The site on Imm1, an immunity protein from Actinoplanes, poses a problem of mixed chemistry. A tryptophan and several aliphatic side chains offer a greasy surface, but aspartates and glutamates lie all around them. A partner has to cover the nonpolar part without stranding those negative charges away from water.

The target sequence: MSAHEIYDLVDGIALVIAGWDPGHGSYYVHIYEDGDAWPCPSIELGDDATPITEPEWVLDILDGYATAPEGFVETLRADAEKEGVSDMQAMLAVAQPLSAAYQLSETEVPF

The starting design, a three-helix minibinder of 82 residues: SMSEEELERRIPQLRYQAPRIVAYKASGNEEEAVRAYRRFRELMRELKEAAASNEETIEALLDFERDLLKEIARAQRRAKRQ

Predicted starting complex, target first:
């Protein structure tokens, strides 16, 4: 999991962290406002209900809260390339049998 | 695959699902948020496949997905301040 603290913050923003989370296969953005207590940010994106699949979207999300350093999109893309998706999630997917209905589909790859 | 008219009919269906994701996420209802997102993602996949080589339509669908994330962020912030 990569984590990059962003220091060029809008007034009222206390902490911004963004990176790649291989456990979700997603980029993430956490934004703490003044008065927020760790680990409870005001904005938390990048989980199963809020996947961020493009590194450029991280910059769009940060707009109005922080200014990312030059080359940050390239940094995020490199993080995802190097870390990929969690090995444990890949192992669990291979170890789990599909239901008989799914395994009978001629277009699906069997496990 | 869908016709161009079916694509335009389907875009309002995305706009119906999006507020549900926003509301569930902002209220901390994580299981319902994940279910609403799965429906949204399936619609998005179908629309992107139907749009095929229409780059303008693909761009609009991607812009909608990005804007949804920004709306969720604003709703989370509002809910925490309440």
């Amino acid at each position: 999991m990569s984590a990059h603290e962003i220091y060029d913050l809008v007034d009222g923003i206390a902490l911004v962290i963004a990176g790649w989370d291989p456990g979700h296969g997603s980029y993430y953005v956490h934004i703490y406002e003044d008065g927020d207590a760790w680990p409870c940010p005001s904005i938390e994106l990048g989980d199963d209900a809020t996947p961020i699949t493009e590194p450029e979207w991280v910059l769009d999300i940060l707009d109005g809260y922080a200014t990312a350093p030059e080359g940050f999109v390239e940094t995020l893309r490199a993080d995802a390339e190097k870390e990929g998706v969690s090995d444990m999630q890949a192992m669990l997917a291979v170890a789990q049998p599909l239901s008989a209905a799914y395994q009978l589909s001629e277009t699906e790859v069997p496990f | 695959s869908m016709s161009e008219e079916e694509l335009e009919r389907r875009i309002p269906q995305l706009r119906y699902q999006a507020p549900r994701i926003v509301a569930y996420k902002a209220s901390g209802n994580e299981e319902e948020a994940v279910r609403a997102y799965r429906r949204f993602r399936e619609l998005m996949r179908e629309l992107k496949e139907a749009a095929a080589s229409n780059e303008e339509t693909i761009e609009a669908l991607l812009d909608f997905e990005r804007d949804l994330l920004k709306e969720i962020a604003r709703a989370q912030r509002r809910a925490k301040r309440q």

Every structure and binding effect described here was computed rather than measured. In the starting model, the binder's third helix supplied most of the interface, while its first two helices met a target loop running from Asp47 to Ile52.

The first candidate put alanine in place of Lys25, leucine in place of both Arg66 and Ala73, and lysine in place of Gln76. Predicted affinity fell sharply. Lys25 and Arg66 had formed salt bridges with the target's Asp47 and Asp60, which nonpolar replacements cannot do. No reliable binding arrangement emerged, and no single change could be blamed.

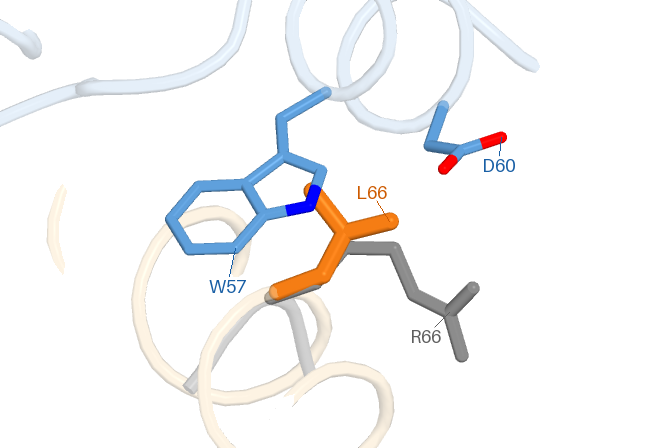
Leucine (orange) in place of Arg66 (gray), overlaid on the earlier pose, with the target's Trp57 and Asp60 in blue. Here and below, any dashes link polar atoms that lie close in one sampled model; the text counts only contacts that most of the models share.

Next came glutamine in place of Lys25, tyrosine in place of Arg66, aspartate in place of Arg77 and tryptophan in place of Lys80. The predicted loss was large. The original side chains had paired with the target's Asp47, Asp60, Glu33 and Asp36, respectively, so lost charge complementarity was a likely cause.

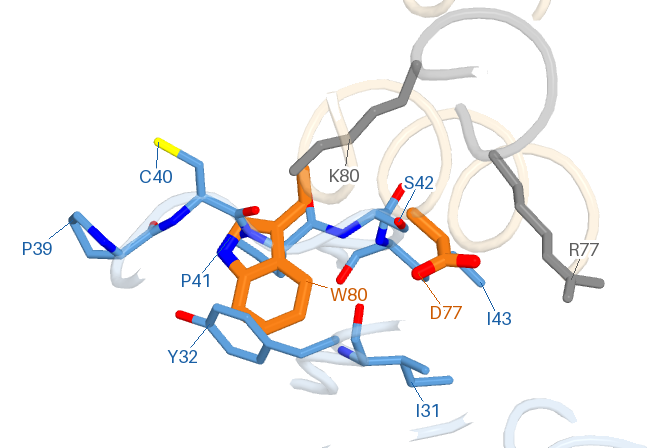
Tryptophan in place of Lys80 and aspartate in place of Arg77, overlaid on the earlier pose near target residues Cys40 to Ile43.

Glycine in place of Ala33, in the second helix, was predicted to diminish binding greatly. The alanine had only grazed the target's Ala49, so contacts hardly explained this. Glycine's flexibility may have destabilized the helix.

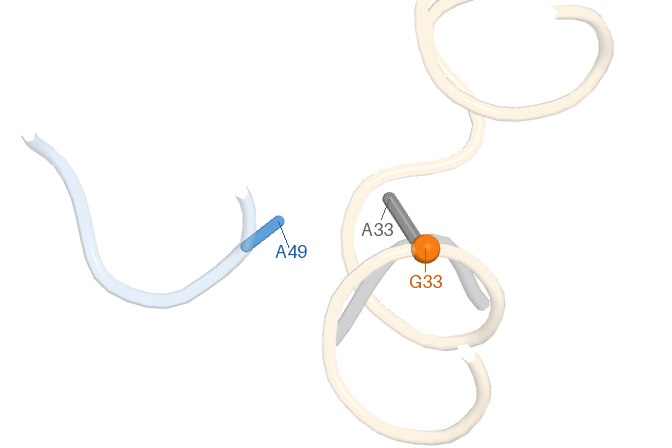
Glycine in place of Ala33, overlaid on the earlier pose beside the target's Ala49.

Another candidate combined glycine in place of Leu62, methionine in place of both Arg66 and Ala73, and leucine in place of Lys80. It badly underperformed in silico. Leu62 had rested against the target's Trp57 and Ala73 against its Ile43. Lost packing, crowding and the removal of salt-bridging charges could all have contributed.

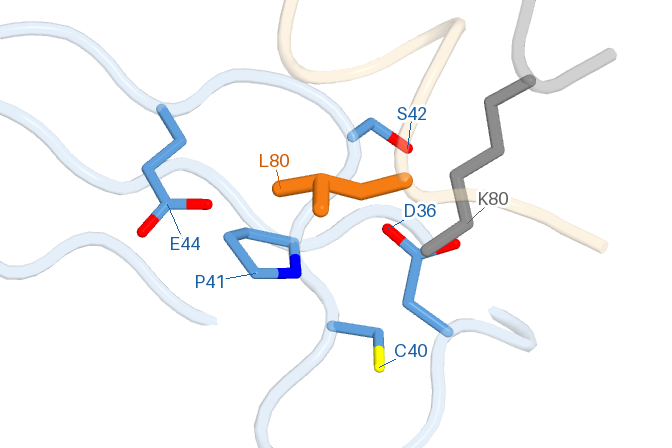
Leucine in place of Lys80, overlaid on the earlier pose near the target's Asp36, Cys40 and Ser42.

Isoleucine in place of Lys80, on its own, brought a large predicted loss. The lysine had paired with the target's Asp36, leaned on Ser42 and donated a hydrogen bond to the Cys40 backbone. A hydrocarbon can make neither polar interaction, which probably explained the result.

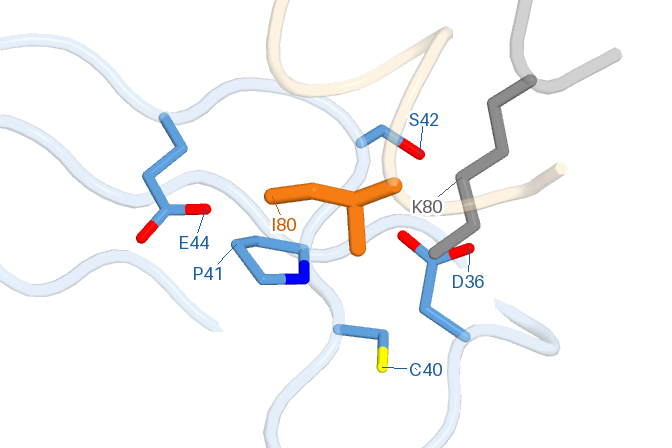
Isoleucine in place of Lys80, superimposed on the earlier pose with the target's Asp36, Cys40 and Ser42.

With aspartate in place of Gln76, the design was expected to be a much weaker binder. Glutamine had hydrogen-bonded to the backbone of the target's Glu44, in a strand. Aspartate is shorter, lacks the amide donor and carries a charge that this acidic neighborhood would likely repel.

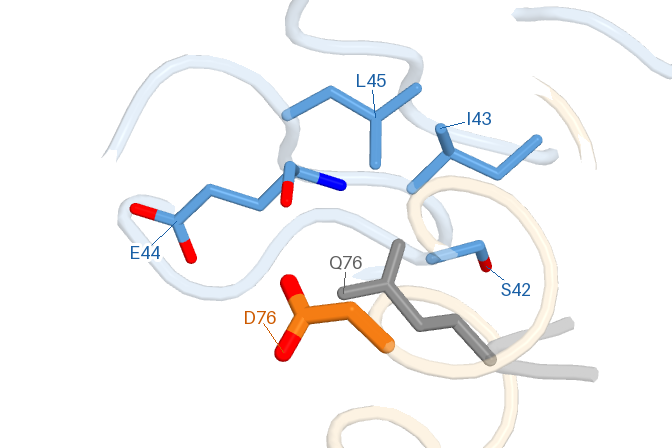
Aspartate in place of Gln76, overlaid on the earlier pose along target residues Ser42 to Leu45.

Arginine in place of Leu62, in the third helix, raised predicted affinity. The position gave up its contact with the target's Trp57 and formed a salt bridge with Glu54, while the binder's Arg66 lost its bridge to the target's Asp60. The new pairing, made by a long, positive side chain, apparently outweighed both losses. This became the working design.

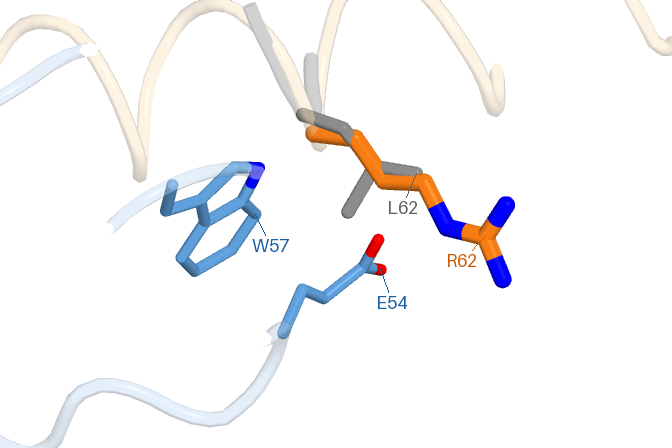
Arginine in place of Leu62, with the target's Glu54 and Trp57.

Glutamate in place of Leu69 sent predicted affinity steeply down. The leucine had nestled among the target's Thr50, Ile52, Trp57 and Ile61, at the nonpolar center of the site. Burying a carboxylate there would presumably strip away its water without supplying a countercharge.

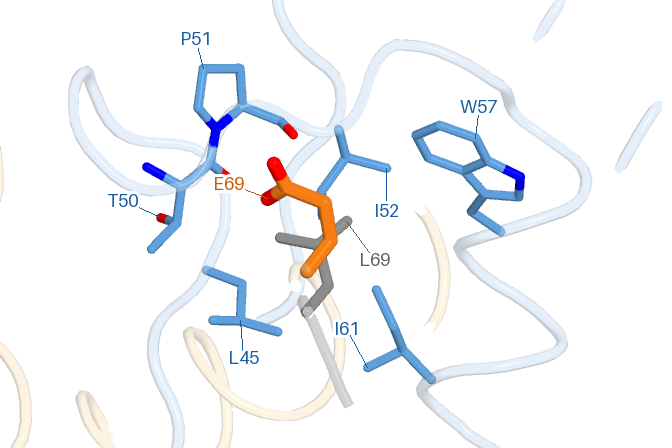
Glutamate in place of Leu69, overlaid on the earlier pose among the target's Thr50, Ile52, Trp57 and Ile61.

Glutamate in place of Arg77 underperformed the working design by a wide margin in silico. Arginine had lain against the target's Tyr65 and paired with its Glu33, so reversing the charge probably turned attraction into repulsion.

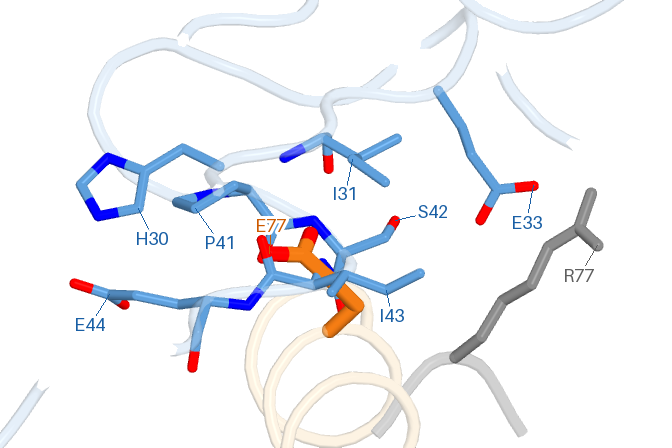
Glutamate in place of Arg77, superimposed on the earlier pose near the target's Glu33 and Ile43.

The next candidate carried leucine in place of both Lys25 and Arg62, proline in place of Glu30 and methionine in place of Val34. Predicted binding was far weaker. Removing Glu30 might have eased repulsion from the target's Asp47, but the target's Asp47 and Glu54 both lost their positive partners, and proline can disturb a helix.

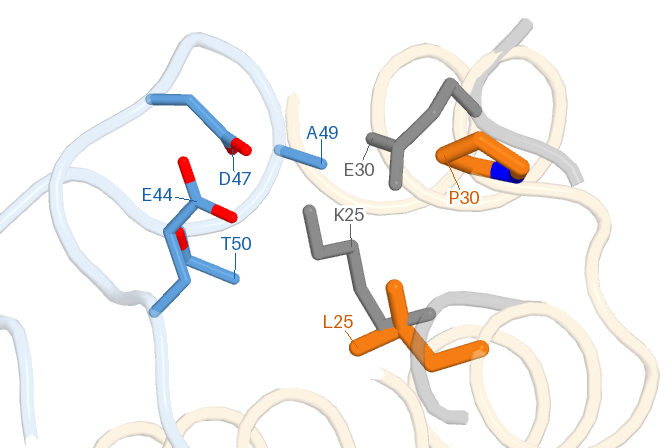
Leucine in place of Lys25 and proline in place of Glu30, overlaid on the earlier pose near the target's Asp47, Ala49 and Thr50.

Alanine in place of Pro12, with leucine in place of both Ile21 and Val34, produced a predicted gain. Position 12 made no lasting target contact, position 21 still just brushed the target's Ala49, and Leu34 kept valine's contact with Asp48 but not with Ala49. Elsewhere, the binder's Arg66 regained its bridge to Asp60, its Arg77 settled against Ile43, and its Lys25 stopped packing against Ala49. All three new residues favor helices more than their predecessors, so a steadier fold is plausible, though none could be credited alone. All were carried forward.

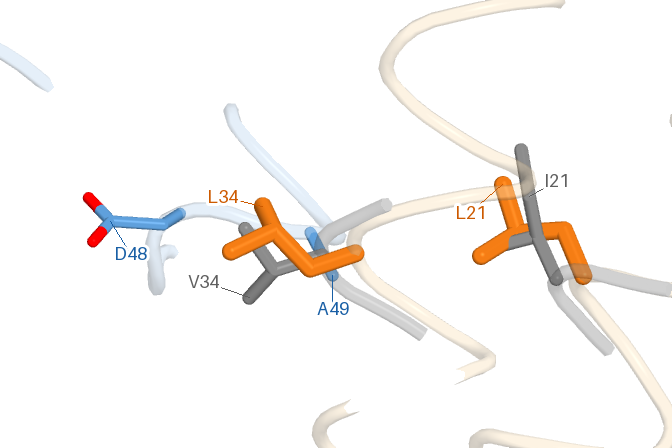
Leucine in place of both Val34 and Ile21, with the target's Asp48 and Ala49.

Lysine in place of Arg15, phenylalanine in place of Lys25, glycine in place of Ala51 and leucine in place of Arg62 were together predicted to diminish binding severely. Arg15 and Ala51 had no persistent target contacts, whereas Lys25 and Arg62 had bridged to the target's Asp47 and Glu54. Losing those pairs may have compounded the cost of glycine in a helix.

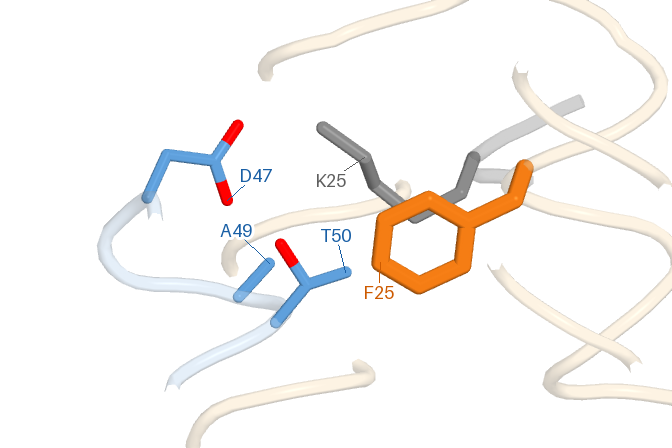
Phenylalanine in place of Lys25, overlaid on the earlier pose beside the target's Asp47, Ala49 and Thr50.

Then came tryptophan in place of Tyr37, leucine in place of Arg62, histidine in place of Lys70 and arginine in place of Gln76. Predicted affinity plunged. Tyr37 had fitted against the target's Ala49 and Pro51, and Lys70 against its Asp60 and Ile61. The new shapes may have fitted poorly, while the Glu54 bridge was forfeited and the hydrogen bond to the target's Glu44 put at risk.

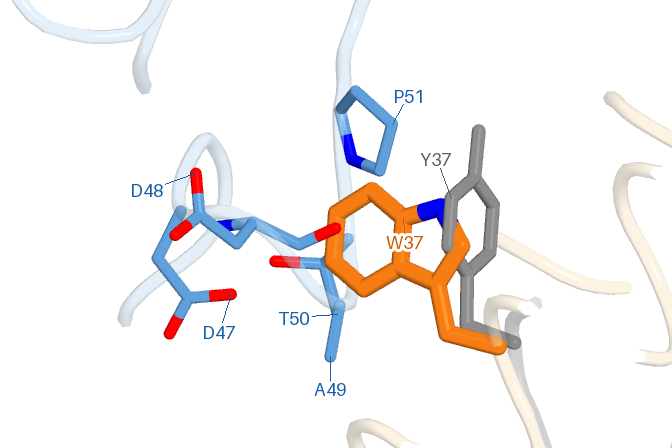
Tryptophan in place of Tyr37, superimposed on the earlier pose along target residues Asp47 to Pro51.

A candidate with phenylalanine in place of Leu7, glutamate in place of Arg35, serine in place of Arg41 and alanine in place of Glu42 outperformed the working design in silico. None of these positions touched the target consistently before or after, so the contacts left the gain unexplained. All four changes were kept.

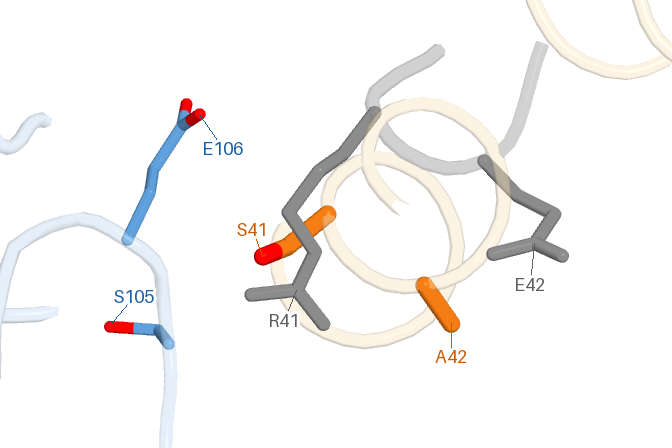
Serine in place of Arg41 and alanine in place of Glu42, with the target's Ser105 and Glu106.

Glutamate in place of both Ala33 and Gln76, lysine in place of Tyr37 and glutamine in place of Lys70 gave a large predicted loss. The set removed the ring that had met the target's Pro51 and the amide that had bonded to its Glu44 backbone. An acid at position 76 may have been unwelcome, as aspartate had been, but its effect was not isolated here.

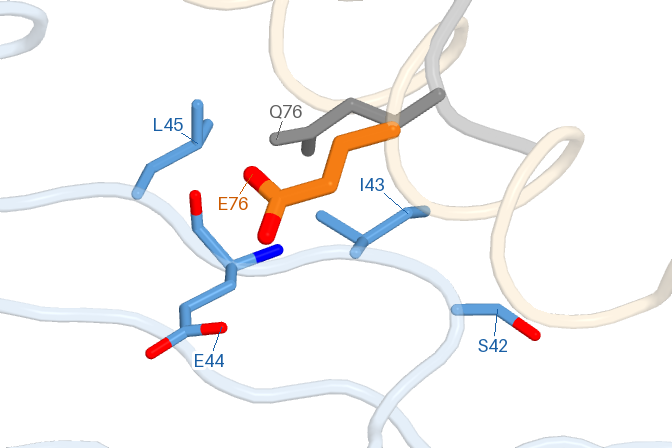
Glutamate in place of Gln76, overlaid on the earlier pose along target residues Ser42 to Leu45.

Aspartate in place of Asn54, leucine in place of Ile58, arginine in place of Glu59 and glutamine in place of Glu65 left predicted affinity about level. The binder shifted on the target, but the first three positions still made no lasting contact. Gln65 lay against the target's Trp57 as glutamate had, suggesting that this contact needed no charge. The changes were not kept.

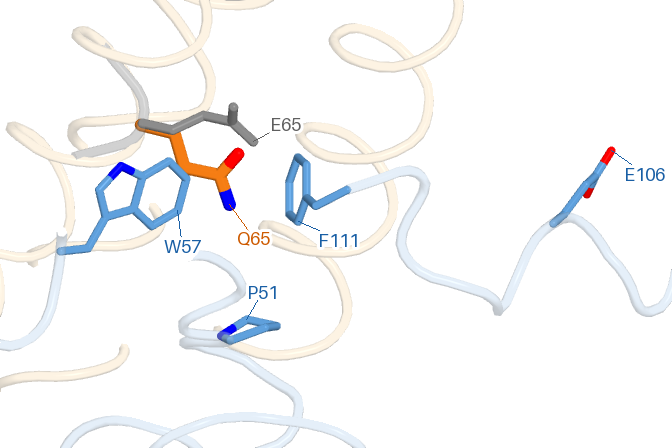
Glutamine in place of Glu65, with target residues including Pro51 and Trp57.

Arginine in place of Lys48 made essentially no difference to predicted binding, although the binder's placement moved. The change preserved the charge at a second-helix position that had no regular contact with the target, and the working design stood.

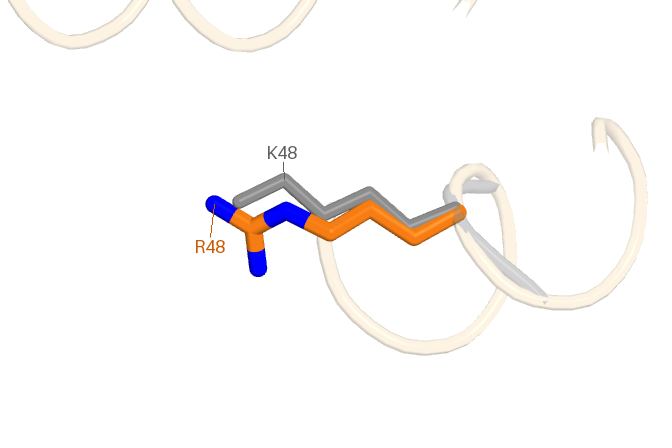
Arginine in place of Lys48, with the old binder overlaid on the new pose and no target residue close enough to draw.

The best design therefore carried Phe7, Ala12, Leu21, Leu34, Glu35, Ser41, Ala42 and Arg62. Its interface was modelled with confidence, and it was expected to be a far stronger binder than the starting design.

Its sequence: SMSEEEFERRIAQLRYQAPRLVAYKASGNEEEALEAYRRFSALMRELKEAAASNEETIEALRDFERDLLKEIARAQRRAKRQ

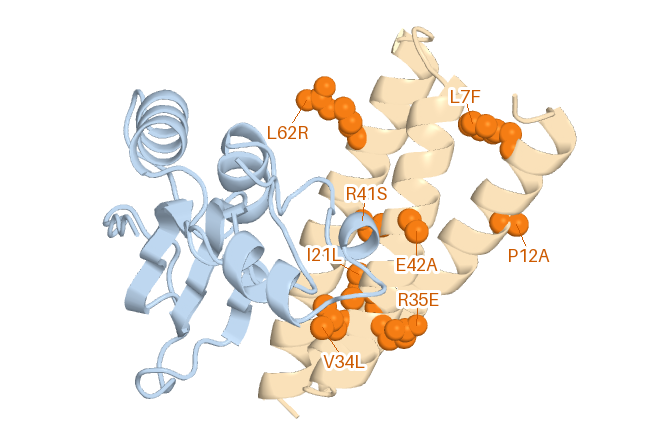
The final complex, with the target pale blue, the binder pale orange and side chains that differ from the start as orange spheres.

The predictions favored a binding helix with a nonpolar center and positive charges on either side. At the center, the binder's Leu69 met the patch around the target's Trp57, while Ile72 and Ala73 covered the target's Leu45 and Ile43. Around them, the binder's long, basic Arg62 paired with Glu54, Arg77 and Arg81 with Glu33, and Lys80 with Asp36. Its Arg66 packed against the target's Trp57 and Asp60, though that salt bridge came and went. A neutral amide at binder position 76 suited the target's Glu44 backbone. From the other helices, Lys25, Leu34 and Tyr37 held the target loop that begins at Asp47.

The clearest things to avoid, judging by the predictions for single changes, were acids at binder positions 69, 76 and 77, a hydrocarbon at 80 and glycine at 33. Positions away from the interface also deserved attention, since one predicted gain came entirely from them.